Target, the head-tail connector protein of Secundilactobacillus kimchicus: MSETSLDDLKVSLRIDGTNSDDMLTRFIETAESFIKNAINSTDDVSDFVAQDKVKPLFETAVIALASVYYEYRSAVSPYSANVVNLSVNAIIGQLRGLYDTYSERGGFCEKS

Starting binder, a nanobody (VHH): QVQLVESGGGLVQAGGSLRLSCAASGRIFDNSFMAWFRQAPGKEREFVAAVLGRDFADYADSVKGRFTISRDNAKNTVFLQMNSLKPEDTAVYYCAALVPVLRGGIIEVEDYWGQGTQVTVSS

The site is a largely helical surface of the target, where aromatic residues (Phe27, Phe34, Tyr69 and Tyr72) lie alongside Arg26, Arg73, Asn85 and Asn89. The nanobody meets it with all three CDR loops and part of its framework. Numbering is sequential along each chain, rather than following an antibody scheme. All structures and shifts in binding described here are computed, not measured.

## Trial 1: position 52

The change is leucine 52 to arginine, in the binder's CDR2, where leucine rests against the target's Arg26, Phe27 and Thr30. Its predicted effect is to reduce binding. No reliable pose emerges, possibly because a positive charge suits neither the nonpolar contact nor the neighboring Arg26.

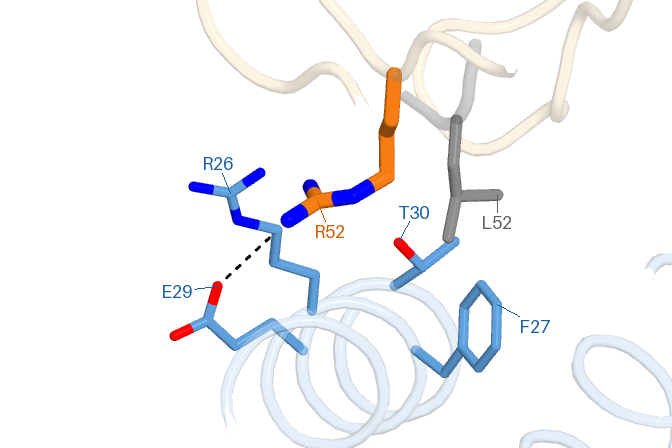
Leucine 52 to arginine near Arg26, Phe27 and Thr30, with the old side chain gray, the new one orange and target residues blue. Throughout, dashed lines are the polar contacts of just the one model drawn; the discussion ignores those that don't recur across predictions.

## Trial 2: position 96

In CDR3, alanine 96, which only grazes the target's Tyr72, changes to glutamine. The variant is predicted to bind less tightly than the running best. Its placement is uncertain, and the polar amide may lack hydrogen-bond partners here.

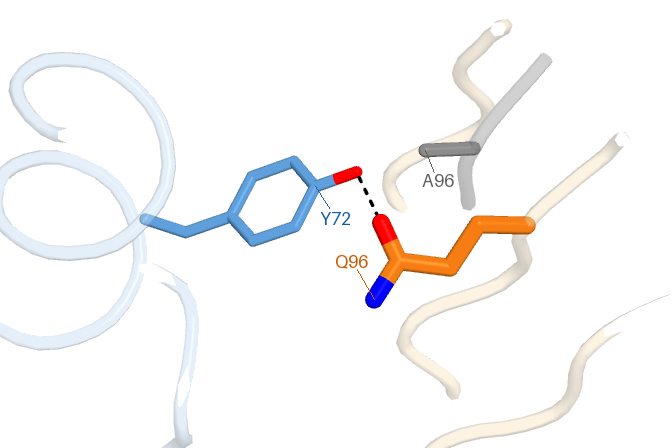
Alanine 96 to glutamine, beside target Tyr72.

## Trial 3: position 31

The change is asparagine 31 to aspartate, at a CDR1 residue with a backbone-mediated hydrogen bond to the target's Tyr69. Predicted association is on par with the running best, which is retained. Aspartate only brushes the target's Thr30, Phe34 and Tyr69, suggesting that the lost bond contributes little.

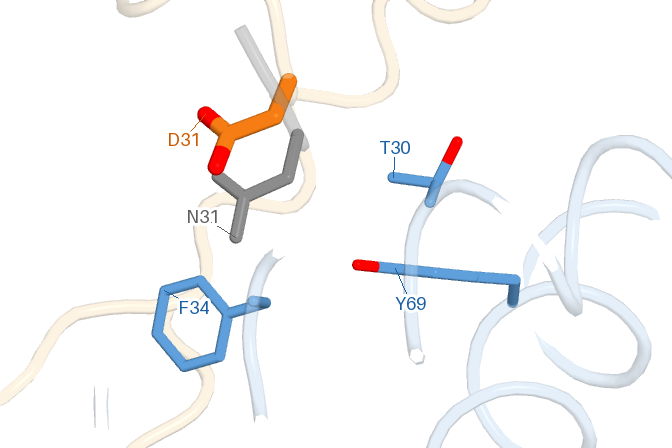
Asparagine 31 to aspartate, near target Thr30, Phe34 and Tyr69.

## Trial 4: position 96

Alanine 96, at the edge of the target's Tyr72, changes to phenylalanine. This leaves predicted binding about as it was and is not kept. The ring packs against Tyr72 and the pose shifts: binder Phe33 trades the target's Phe27 and Arg73 for Tyr69, and binder Asn31 bonds to the target's Ser33 backbone instead of Tyr69. Since a large ring is tolerated, glutamine's difficulty was probably polarity rather than size.

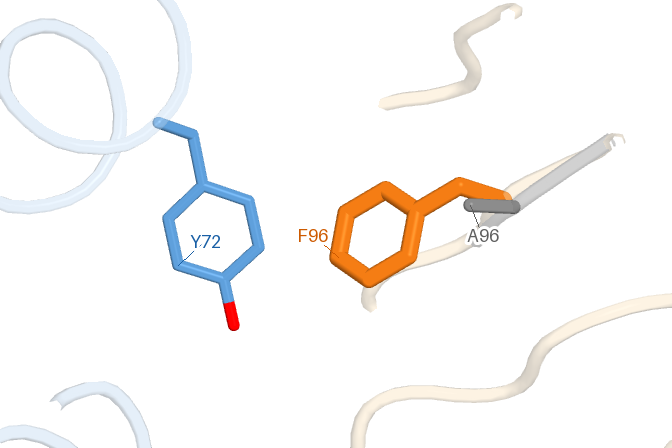
Alanine 96 to phenylalanine beside target Tyr72, with the old binder laid onto the new pose.

## Trial 5: position 100

The change is proline 100 to isoleucine, at a CDR3 position contacting the target's Phe34 and Tyr69. The modelled complex is tighter, and this variant becomes the running best. Isoleucine keeps both partners and reaches Leu65, probably filling this hydrophobic patch more completely. Binder Phe33 and Leu52 also meet Tyr69, while binder Ile106 leaves the target's Asn89.

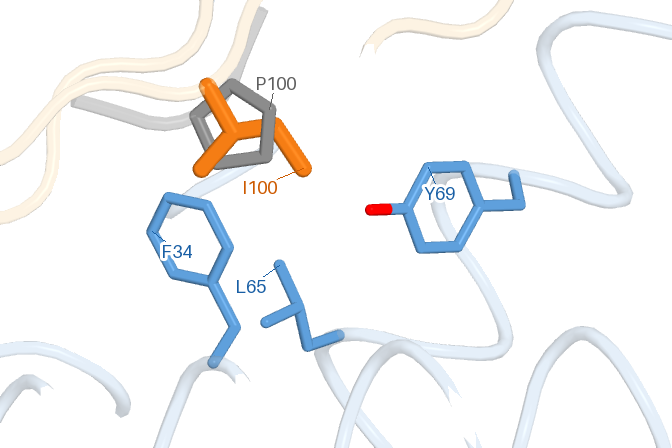
Proline 100 to isoleucine, among target Phe34, Leu65 and Tyr69.

## Trial 6: position 107

In CDR3, isoleucine 107 changes to valine. Isoleucine contacts the target's Phe34 and Ile92 and has a backbone hydrogen bond with Asn89. Predicted association is favored over the running best, so valine is carried forward. It preserves these interactions and also packs against Asn89. The smaller side chain may let the loop settle, as binder Gly105 gains a backbone hydrogen bond to the target's Arg96, and binder Leu98 and Val109 reach its Tyr79.

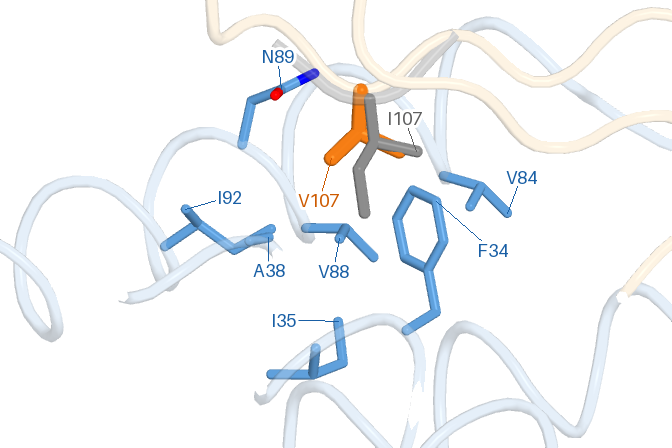
Isoleucine 107 to valine, near target Phe34, Asn89 and Ile92.

## Trial 7: position 109

The change is valine 109 to isoleucine, in CDR3, where valine touches the target's Tyr79 and has a backbone hydrogen bond with Asn85. Computed binding stays much as it was, and valine remains. Isoleucine lies against the target's Val68 and Asn85, but that bond and the loop's Tyr79 contacts disappear, so gains and losses may cancel.

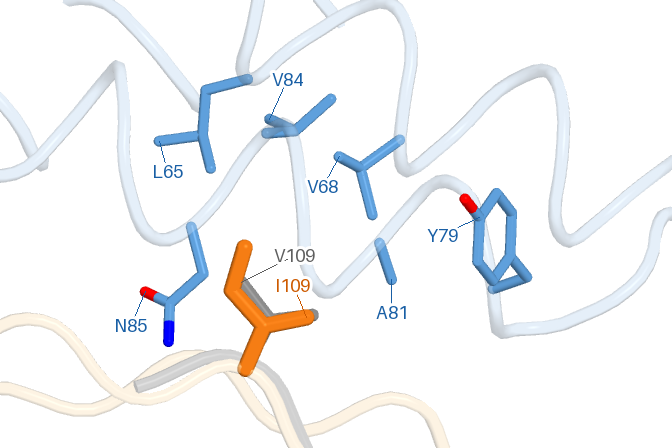
Valine 109 to isoleucine, near target Val68, Tyr79 and Asn85.

## Trial 8: position 56

In CDR2, phenylalanine 56, which covers the target's Asp22, Met23 and Arg26, changes to leucine. The resulting complex is predicted to be looser than the running best. Leucine retains only Arg26, suggesting that the broad ring is needed to span this stretch of helix.

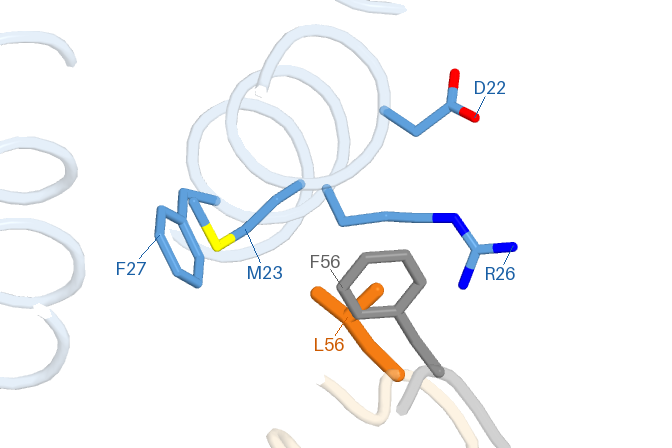
Phenylalanine 56 to leucine, beside target Asp22, Met23 and Arg26.

## Trial 9: position 109

Valine 109, which meets the target's Tyr79 and Asn85, changes to tyrosine. Computed association is disfavored relative to the running best. Tyrosine contacts the target's Leu65, Val68 and Asn85 without the backbone hydrogen bond, and binder Phe33, Phe37 and Phe56 lose contacts. Isoleucine gave up the same bond harmlessly, so the ring's bulk is the likelier cause.

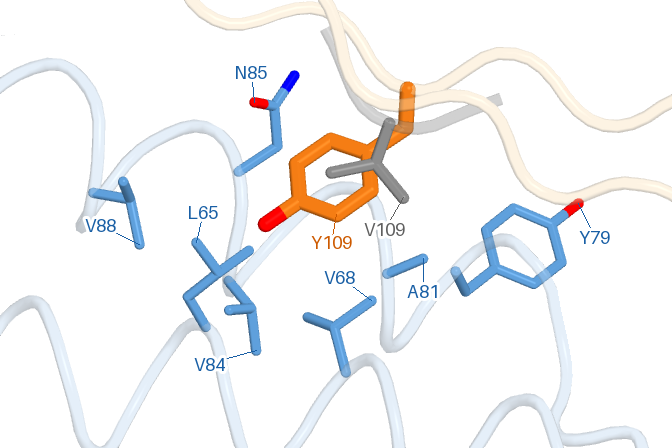
Valine 109 to tyrosine, near target Leu65, Val68 and Asn85.

## Trial 10: position 102

The change is leucine 102 to tryptophan, at a CDR3 position lying against the target's Phe34 and Ala38. It lowers predicted binding. Tryptophan keeps Ala38 but exchanges Phe34 for Ile92 and Arg96. The large indole may displace the loop, since binder Gly105 loses its bond to Arg96, and binder Leu98 and Val109 leave the target's Tyr79.

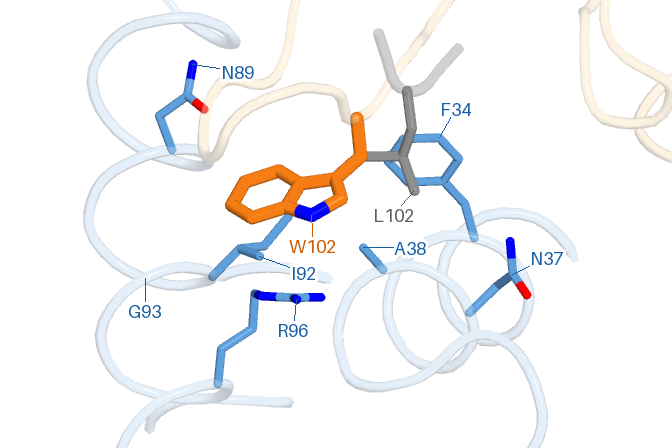
Leucine 102 to tryptophan, near target Phe34, Ala38, Ile92 and Arg96.

## Trial 11: position 33

In CDR1, phenylalanine 33, which sits among the target's Phe27, Tyr69, Tyr72 and Arg73, changes to leucine. The variant is predicted to bind far more tightly and becomes the running best. Leucine keeps only the tyrosines, and contacts with the target's Asp22 and Tyr79 are lost elsewhere. The contacts do not explain the gain, though relief of crowding is possible.

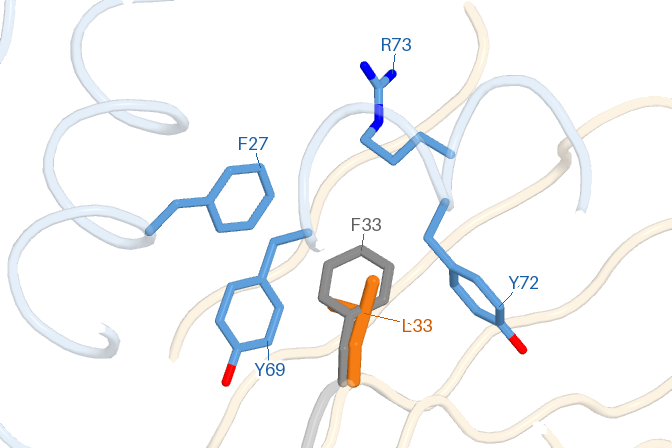
Phenylalanine 33 to leucine, among target Phe27, Tyr69, Tyr72 and Arg73.

## Trial 12: position 98

The change is leucine 98 to tryptophan, in CDR3, where leucine nestles against the target's Val68, Tyr69 and Tyr72. Predicted association is strongly disfavored relative to the running best. Tryptophan touches the same residues, so the contacts offer no explanation, but the space may be too tight for an indole.

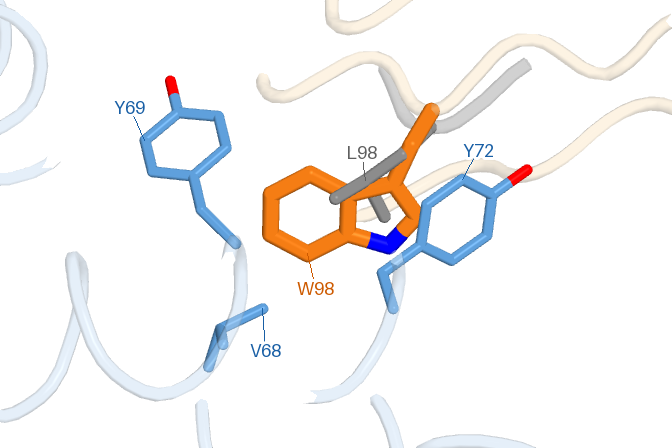
Leucine 98 to tryptophan, against target Val68, Tyr69 and Tyr72.

## Trial 13: position 105

In CDR3, glycine 105, whose backbone bonds to the target's Arg96, changes to glutamate. This leaves modelled binding essentially as it was, and glycine stays. Glutamate keeps the bond and lies along Arg96 without forming a salt bridge, so its charge apparently adds little.

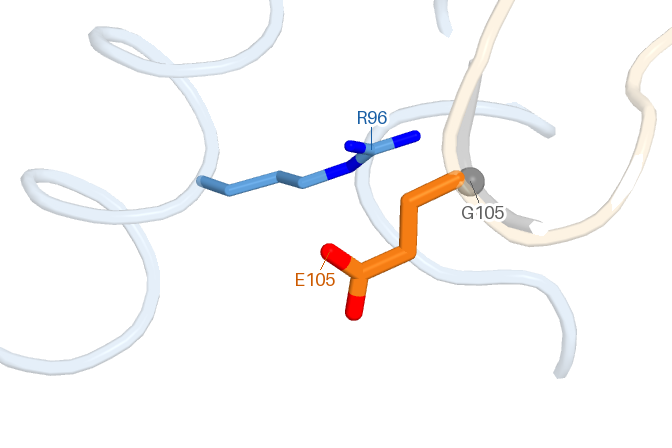
Glycine 105 to glutamate, beside target Arg96.

## Trial 14: position 58

The change is aspartate 58 to glutamine, at a CDR2 residue salt-bridged to the target's Arg73. The variant is predicted to bind about as tightly as the running best and is not adopted. Glutamine hydrogen-bonds to Arg73 and touches the target's Met23, while binder Asp55 loses its salt bridge to Arg26. The new contacts may offset the lost charge pairing.

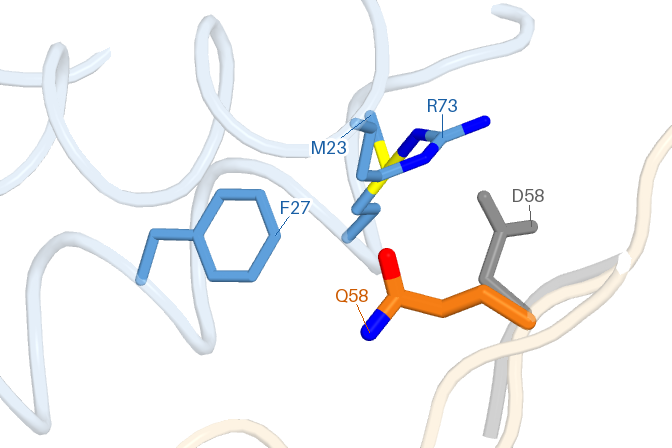
Aspartate 58 to glutamine, near target Met23 and Arg73.

## Trial 15: position 98

Leucine 98, set against the target's Val68, Tyr69 and Tyr72, changes to phenylalanine. Computed association is heavily disfavored relative to the running best. No dependable pose is found. Together with the tryptophan result, this suggests that the pocket fits a branched aliphatic side chain much better than a rigid ring.

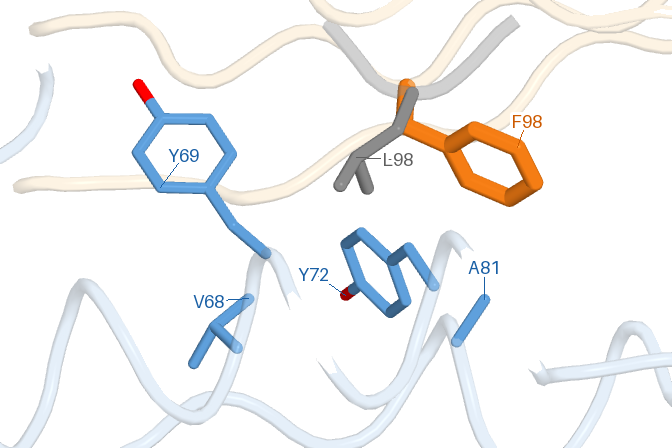
Leucine 98 to phenylalanine, near target Val68, Tyr69 and Tyr72.

## Trial 16: position 105

The change is glycine 105 to methionine, at the backbone link to the target's Arg96. It makes little difference to predicted binding and is not kept. Methionine preserves the bond and rests on Arg96, while binder Val107 loses its packing against the target's Asn89. As with glutamate, the side chain seems to matter little.

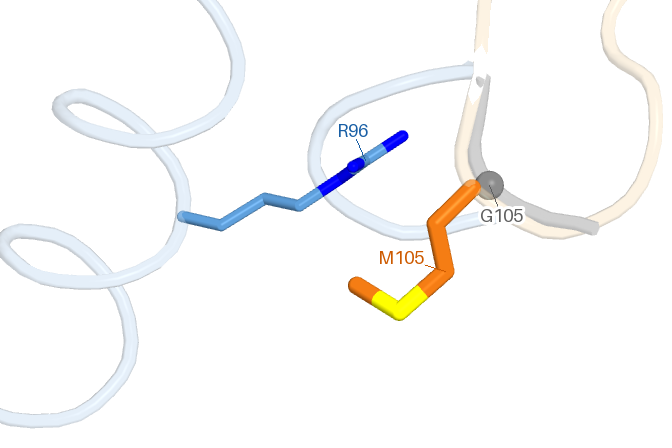
Glycine 105 to methionine, beside target Arg96.

## Trial 17: position 100

Isoleucine 100, which contacts the target's Phe34, Leu65 and Tyr69, changes to valine. The modelled complex is about as tight as the running best, so isoleucine remains. Valine reaches the same partners, suggesting that either branched side chain covers the patch.

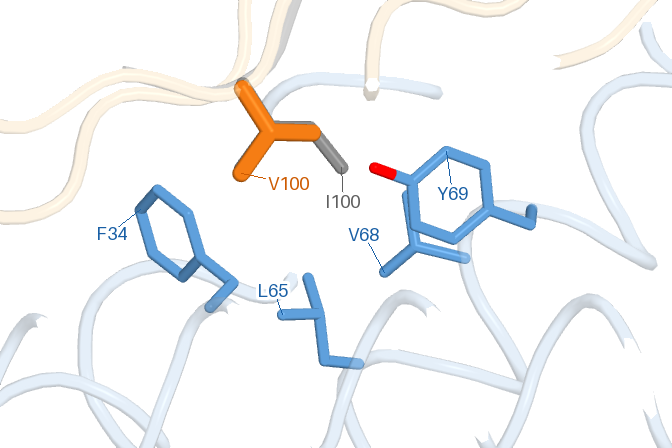
Isoleucine 100 to valine, among target Phe34, Leu65 and Tyr69.

## Resulting design

The best design overall, from trial 11, combines proline 100 to isoleucine, isoleucine 107 to valine and phenylalanine 33 to leucine. It is predicted to bind far better than the starting nanobody, with moderate confidence in the modelled interface.

Final sequence: QVQLVESGGGLVQAGGSLRLSCAASGRIFDNSLMAWFRQAPGKEREFVAAVLGRDFADYADSVKGRFTISRDNAKNTVFLQMNSLKPEDTAVYYCAALVIVLRGGIVEVEDYWGQGTQVTVSS

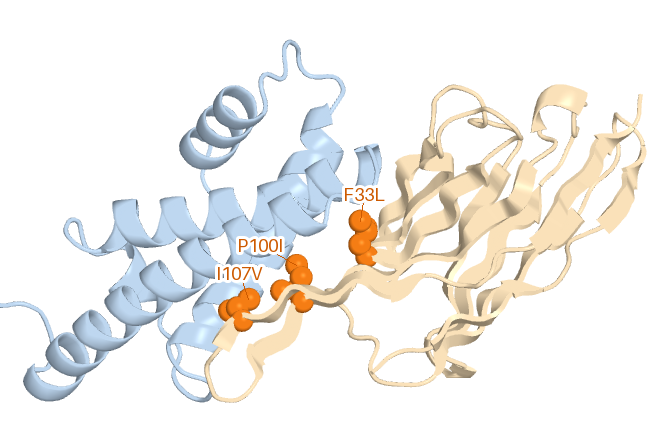
The whole final complex, with the target pale blue, the binder pale orange and side chains that differ from the start as orange spheres.

The predictions favor a binder that presents compact aliphatic side chains to the target's aromatic surface. Leucines at 33 and 98 sit against the target's Tyr69 and Tyr72, and isoleucine or valine at 100 covers its Phe34, Leu65 and Tyr69. Leu102 and Val107 also meet the target's Phe34, while valine or isoleucine suits 109, beside its Asn85.

In CDR2, the predictions favor leucine at 52 and phenylalanine at 56, against the target's Met23 to Thr30 stretch. Binder Asp55 and Asp58 pair with the target's Arg26 and Arg73, although neutral glutamine serves about as well at 58. Positions 31 and 105 tolerate the changes tried.

The choices to avoid, by these predictions, are aromatic rings at 98 above all, phenylalanine at 33, tryptophan at 102, tyrosine at 109, arginine at 52, glutamine at 96 and leucine at 56. On this target, side-chain fit appears to matter more than added bulk.